# Editing a minibinder against Haemophilus influenzae SlyD

The target is the FKBP-type peptidyl-prolyl cis-trans isomerase SlyD from Haemophilus influenzae.

Target sequence: MKVEKNVVVSISYQVRTQDGVLVDEAPANQPLEYLQGHNNLVIGLEKALEGKEVGDKFEVRVQPEEGYGAYSENMVQRVPKDVFQGVDELEVGMRFLADTDIGPVPVVITEIDGDEVVVDGNHMLAGQELHFTVEVVAAREATLEEIAHGHVHGAHSHDDDEEGHGCGCGGHHHEHNHEHNHGSCGCGGH

Starting binder sequence: GRRRRSRRRRLYRVEIYRYELNGKLRFLDEFYFEGTVEELMEHLRRYMEEHGIRYPMAAFKIYALQ

Co-folded model of the target and the binder:
């Protein structure tokens, strides 16, 4: 099966920055599963996977324009510390969601300078050429539901109840049974 | 802020997000945490380690509630 739109593809990969730092990976025994053609990968990687087949191994260099974007100085701002209300102590290097005119944006505190901080809203990989090493491990047709939602649905049915009661959606009638008044939840022999 | 506040026990509401390979943030979790700021930061560090977040691909919203 070839990798094309509406195929669910499993890949193993490593991604490194241009200076060789490993930034993310998925091994072949725990591959990343994604839906091709629905913007679930950076564009440069998704393009490189188009037309590949199960068992293909390849490397691709993704330029910033097709990765996480060019680095933008406009995403770097000096702001008063008090915009971080509710956090008593700020730490350089951690990401916080900042409210902006375009909505919540993750920022990294890069400098603390008296009553001001410098924040950087760029993706940590913005402006970087990304070096992917990839193997196509498996491929299957997507379900109509996956296509409609634009992503893989495998996680929802992980909790198969042996009782045959309610799937995760059936709900509230029997969930008290775990902490249960009749004994198992609250009185289960503690 | 004064140094006294860094040692206080407070109730925090925390939201955790992760970058996906498409550059979008995905909501992972939310919870309440009671402790000092130092305890919260250590808890977040362990959370990232347990979830295989290899570098700061996580983003947080942290609300001090009291």
């Amino acid at each position: 099966m070839k990798v094309e739109k509406n195929v669910v593809v499993s890949i193993s990969y490593q991604v490194r920055t241009q200076d060789g730092v490993l930034v993310d990976e998925a091994p072949a025994n725990q591959p990343l599963e994604y839906l091709q053609g629905h913007n679930n990968l950076v564009i440069g990687l998704e393009k490189a996977l188009e037309g590949k087949e199960v068992g293909d191994k390849f490397e691709v260099r993704v330029q910033p324009e097709e990765g996480y974007g060019a680095y933008s100085e406009n995403m770097v701002q000096r702001v008063p510390k008090d915009v971080f209300q509710g956090v008593d102590e700020l730490e350089v290097g951690m990401r916080f969601l900042a409210d902006t005119d375009i909505g919540p944006v993750p920022v990294v505190i890069t400098e603390i300078d008296g009553d001001e901080v410098v924040v950087d809203g760029n993706h940590m990989l913005a402006g970087q050429e990304l070096h992917f090493t990839v193997e196509v491990v498996a491929a299957r047709e997507a379900t109509l539901e996956e296509i409609a939602h634009g992503h893989v649905h495998g996680a929802h049915s992980h909790d198969d109840d042996e009782e045959g009661h309610g799937c995760g959606c059936g709900g509230h009638h029997h969930e008290h049974n775990h902490e249960h008044n009749h004994g198992s939840c609250g009185c289960g022999g503690h | 802020g004064r140094r006294r506040r860094s040692r206080r026990r407070r109730l925090y509401r925390v939201e955790i997000y992760r970058y996906e390979l498409n550059g979008k943030l995905r909501f992972l979790d939310e919870f309440y945490f009671e402790g000092t700021v130092e305890e919260l930061m250590e808890h977040l560090r362990r959370y990232m380690e347990e979830h295989g977040i290899r570098y700061p691909m996580a983003a947080f919203k942290i609300y001090a509630l009291q």

All structures and binding outcomes here are computer predictions, not measurements.

## Trial 1: A59V

With A59V, the binder's predicted affinity for the target rises. The starting design has no reliable placement on SlyD, whereas the edited one docks with V59, in its third strand, against target L97 and P106. Valine's two extra methyl groups probably reach a nonpolar patch that alanine cannot cover. A59V becomes the incumbent, the best design so far and the base for further edits.

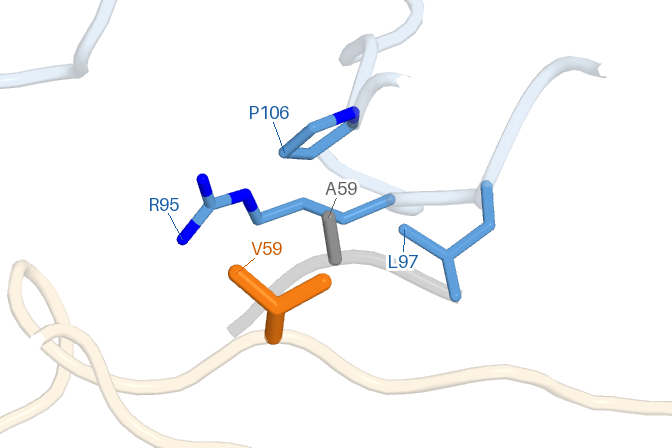
A59V, with the old side chain in gray, the new one in orange and target R95, L97 and P106 in blue. Here and below, any dashes link polar atoms that lie close in one sampled model; the description keeps to bonds found in a majority of the models.

## Trial 2: M57R

As a result of M57R, predicted affinity holds. Binder loop residue M57 rests against target D24. Arginine makes a salt bridge with that aspartate and also touches target V23 and M124. However, the binder shifts, its R18 loses a bridge to the same aspartate, and its L21 loses contact with target L32 and V42. The gains and losses may cancel, and the edit is set aside.

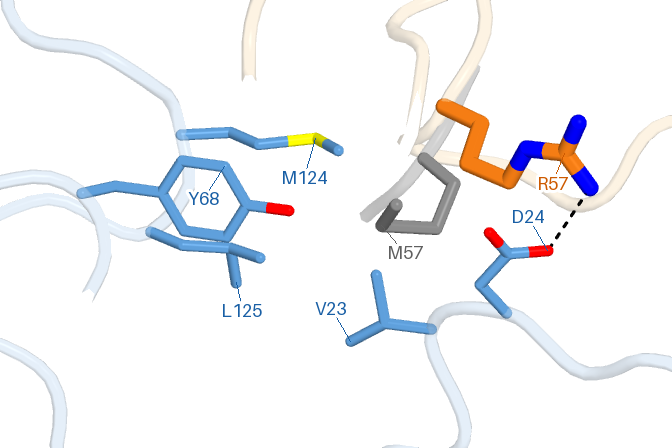
M57R with target V23, D24, Y68, M124 and L125.

## Trial 3: R54P

Against the incumbent, R54P likely loses on binding. Binder loop residue R54 lies against target L22 and V23 and pairs with target E25. With proline there, no dependable docking is found. The missing charge and long side chain may have helped anchor this version of the loop. The incumbent remains A59V.

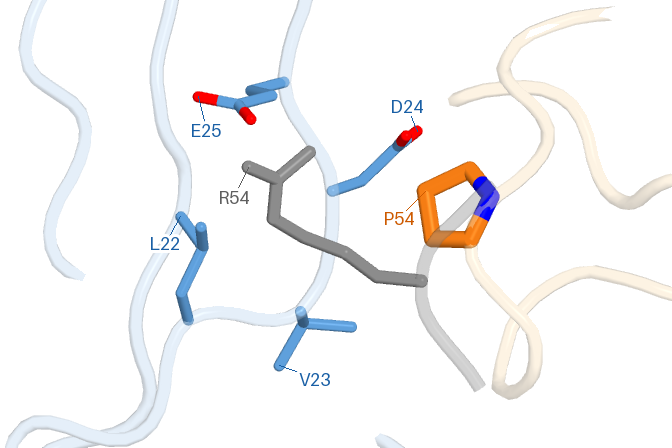
R54P with target L22, V23, D24 and E25.

## Trial 4: R18K/R54P/P56E/M57R

For R18K/R54P/P56E/M57R, the computed outcome is slightly tighter binding than the incumbent's. In the binder's first strand, K18 gives up arginine's salt bridge to target D24, while R57 in the loop forms one. P54 keeps none of R54's contacts. Binder P56 touches target V23, whereas E56 hydrogen-bonds through its backbone to target R95.

The binder shifts, its F60 gains a backbone-to-backbone hydrogen bond with target R95, and its Y55 loses contact with target G93 and M124. Pairing with the target strand may make R54 dispensable, which would explain why an edit that hurts alone is tolerated here. No single edit can take the credit, and all four carry forward.

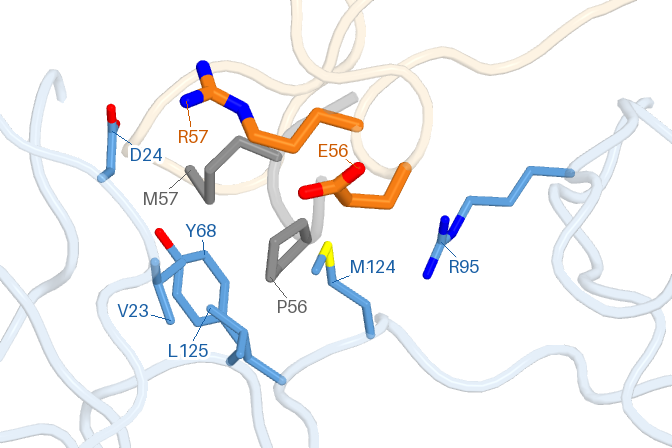
M57R and P56E with target V23, D24, Y68, R95, M124 and L125.

## Trial 5: H43D

The H43D mutant should bind about as well as the incumbent. H43, in the binder's helix, has no consistent partner, while D43 hydrogen-bonds to target H176 as the binder moves. That histidine lies in the target's probably flexible tail, where a bond may be worth little. H43 stays.

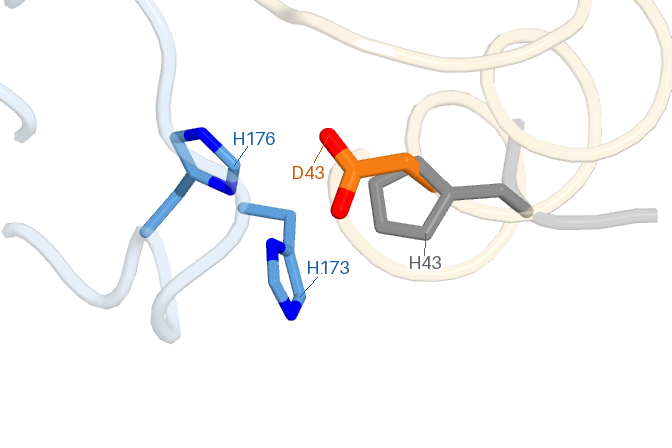
H43D with target H173 and H176.

## Trial 6: R26N

The thing to know about R26N is that it slightly weakens the predicted interaction. R26, in the binder's second strand, only grazes target D159, and asparagine finds no lasting contact. Losing a positive charge near this acidic stretch may cost a little attraction, though the binder also shifts, so the cause is uncertain. R26 stays.

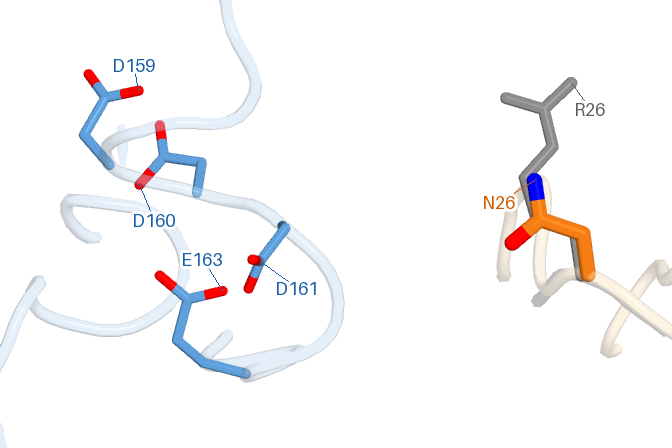
R26N with target D159, D160, D161 and E163.

## Trial 7: Y19A/E56P/R57F/V59Y

With Y19A/E56P/R57F/V59Y, predicted affinity falls sharply. In the incumbent, first-strand Y19 sits against target P106 and H123, E56 bonds to target R95, R57 pairs with target D24, and V59 touches target R95, F96, L97 and P106. The variant has no credible bound position. Lost packing, a lost salt bridge, a proline backbone unable to donate a hydrogen bond and crowding by tyrosine could each contribute. All four edits are dropped.

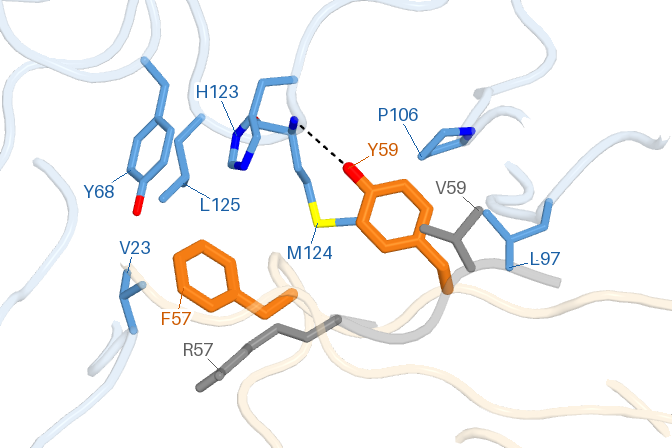
V59Y and R57F with target V23, Y68, L97, P106, H123, M124 and L125.

## Trial 8: R10N

As a result of R10N, computed affinity is about unchanged. R10, in the binder's first strand, brushes target G86 and D88, and asparagine hydrogen-bonds to the latter. Elsewhere, binder N22 loses its bond to the backbone of target N39, perhaps offsetting the gain. The incumbent stands.

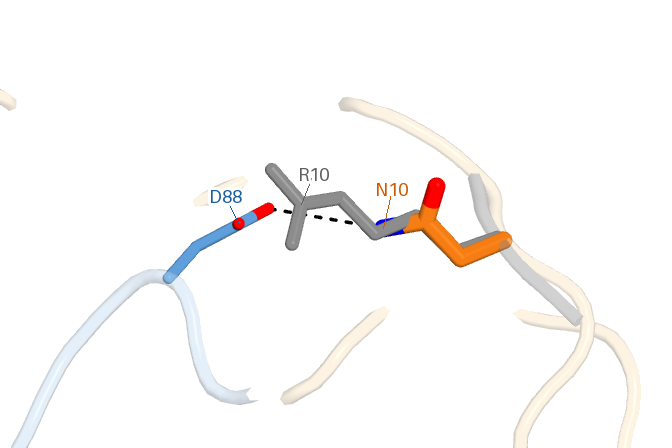
R10N with target D88, the old binder overlaid on the new pose.

## Trial 9: L21E

Against the incumbent, L21E likely ties on binding. Binder loop residue L21 nestles against target Y13 and L41. Glutamate touches target L32 instead and brings its negative charge close to target D24. Both keep a backbone hydrogen bond to target Y68, which may explain the tolerance for such different side chains. L21 stays.

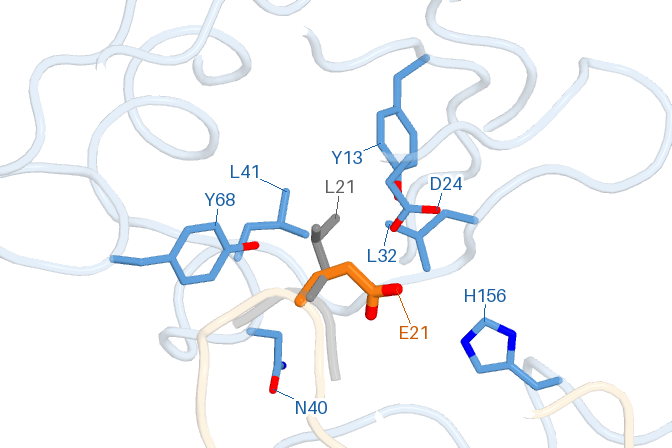
L21E with target Y13, D24, L32, N40, L41, Y68 and H156.

## Trial 10: S6R

For S6R, the computed outcome is binding on par with the incumbent's. At this binder loop position, serine and arginine alike only skim target E89. Salt bridges appear from binder R7 to target E89 and from binder R26 to target D160, but they bring no evident benefit, possibly because water competes for these charges. The edit is not kept.

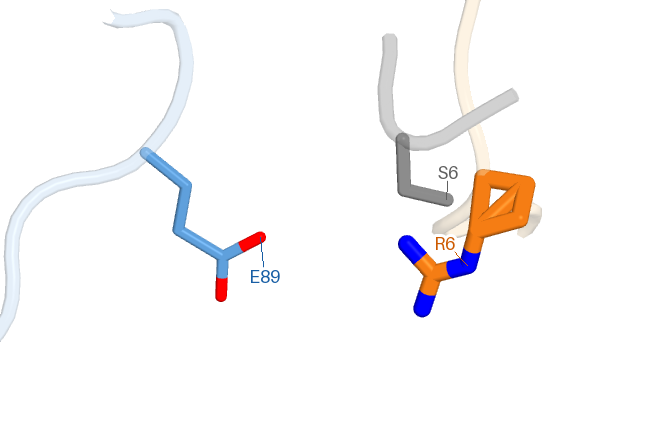
S6R with target E89, the old binder overlaid on the new pose.

## Trial 11: V59Q

The V59Q mutant is expected to bind more avidly than the incumbent. Valine touches target R95, F96, L97 and P106, while glutamine keeps only P106, so its own contacts do not explain the gain. Elsewhere, binder L25 now meets target L97, and binder Y55 and F60 meet target R95. A side chain without valine's branch next to the backbone may let these residues settle closer. V59Q carries forward.

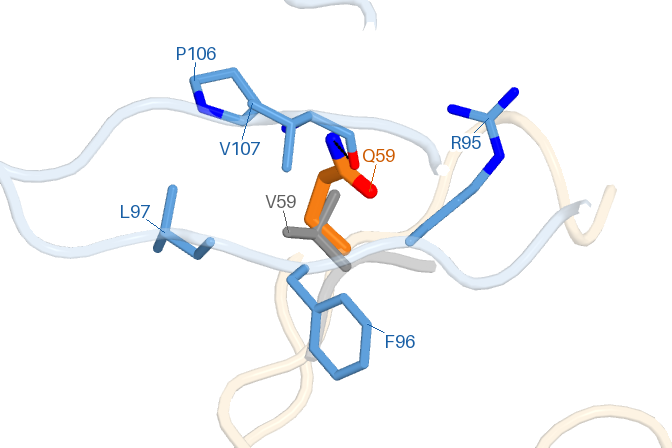
V59Q with target R95, F96, L97, P106 and V107.

## Trial 12: R4H

The point about R4H is that it leaves the predicted interaction about as strong as before. Neither residue at this position in the binder's N-terminal loop holds a contact with the target, which fits the tie, although some contacts change elsewhere. R4 stays.

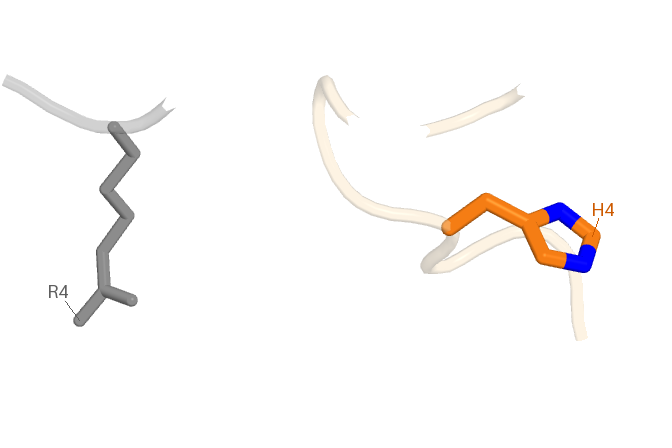
R4H, the old binder overlaid on the new pose, with no target residue near enough to draw.

## Trial 13: Q59M

With Q59M, modelled affinity rises. Where glutamine touches only target P106, methionine lies against target R95, F96, P106 and V107. Neighboring binder A58 also gains a backbone hydrogen bond to target R95. Methionine plausibly keeps glutamine's reach and flexibility while offering a nonpolar end to a largely hydrophobic patch. Q59M carries forward.

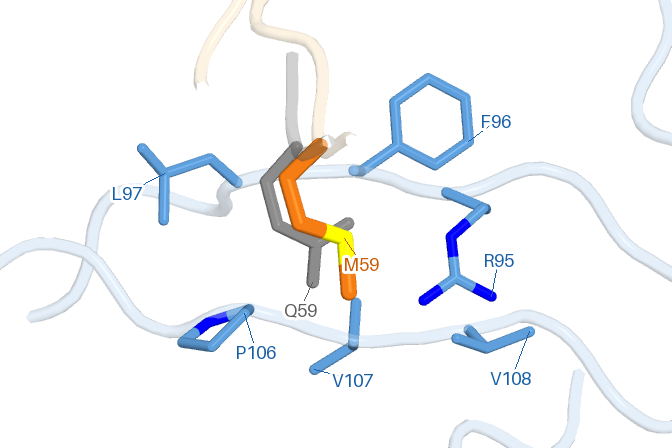
Q59M with target R95, F96, L97, P106, V107 and V108.

## Trial 14: E49K/E56L/R57Y/A58F

As a result of E49K/E56L/R57Y/A58F, predicted affinity decreases greatly. In the incumbent, helix residue E49 has no regular partner, E56 and A58 bond through their backbones to target R95, E56 also touches target M124, and R57 pairs with target D24. The variant no longer docks convincingly. Removing the salt bridge and adding bulk at the start of the third strand are plausible causes, but neither is isolated. The incumbent stands.

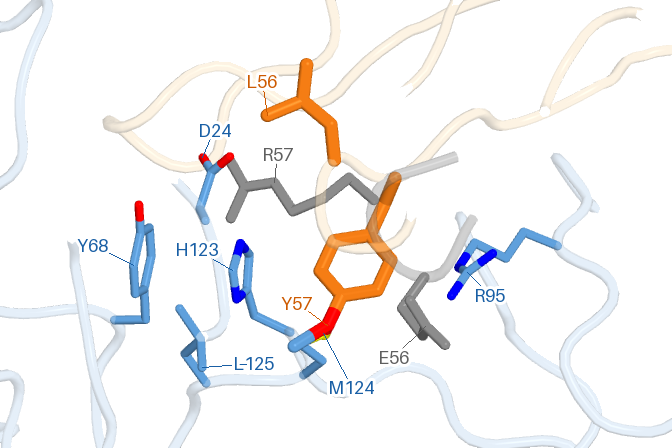
R57Y and E56L with target D24, Y68, R95, H123, M124 and L125.

## Trial 15: E49Q

Against the incumbent, E49Q is predicted to tie on binding. Neither side chain at this binder helix position engages the target consistently, so its charge seems to matter little. New contacts from binder F27 and E30 to target H158 and H174, respectively, bring no clear gain. E49 stays.

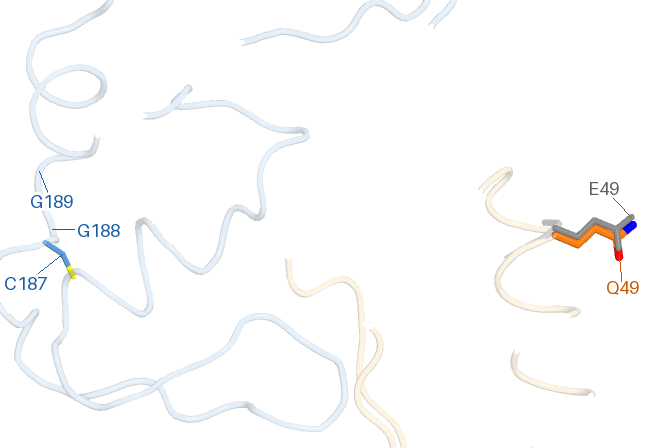
E49Q with target C187, G188 and G189.

## The final design and what SlyD wants from a binder

The best design overall comes from trial 13 and carries R18K/R54P/P56E/M57R/A59M relative to the start. Its predicted binding is far better than the starting design's, with moderate confidence in the modelled interface.

Final binder sequence: GRRRRSRRRRLYRVEIYKYELNGKLRFLDEFYFEGTVEELMEHLRRYMEEHGIPYERAMFKIYALQ

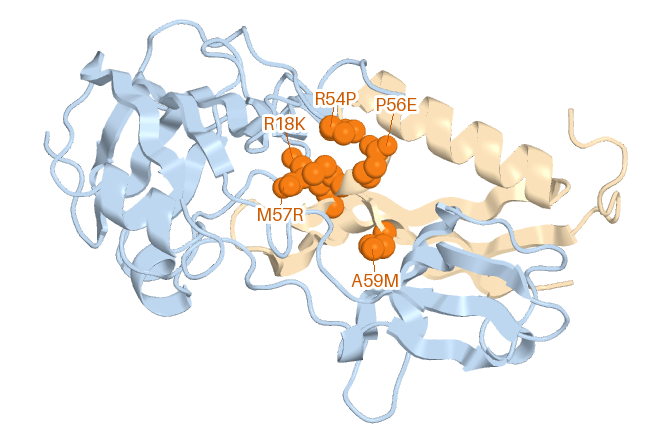
The final complex, with the target in pale blue, the binder in pale orange and the side chains that differ from the start as orange spheres.

The predictions favor a binder whose third strand pairs with the target strand running through R95, F96 and L97, using the backbones of binder A58 and F60 and the nearby loop residue E56. The clearest side-chain preference is at binder position 59, beside target P106. Valine improves on alanine, glutamine on valine and methionine on glutamine, pointing to a long, flexible and preferably nonpolar residue.

Around that center, the favored design puts the aromatic or aliphatic side chains of binder Y17, Y19, L25 and I62 against a surface that includes target F96, L97 and P106. Positive charges at binder R57 and K61 meet target D24 and D99, respectively. The individual value of these contacts is less certain, since M57R alone only ties and the others are never edited alone.

The predictions disfavor both combinations that put an aromatic residue at binder position 57 while replacing E56, although their other edits may share the blame. They also argue against R54P on its own and, mildly, against trading binder R26 for asparagine. The substitutions tried singly at binder positions 4, 6, 10, 21, 43 and 49 make little predicted difference, even when they add polar contacts to the target's loops or tail.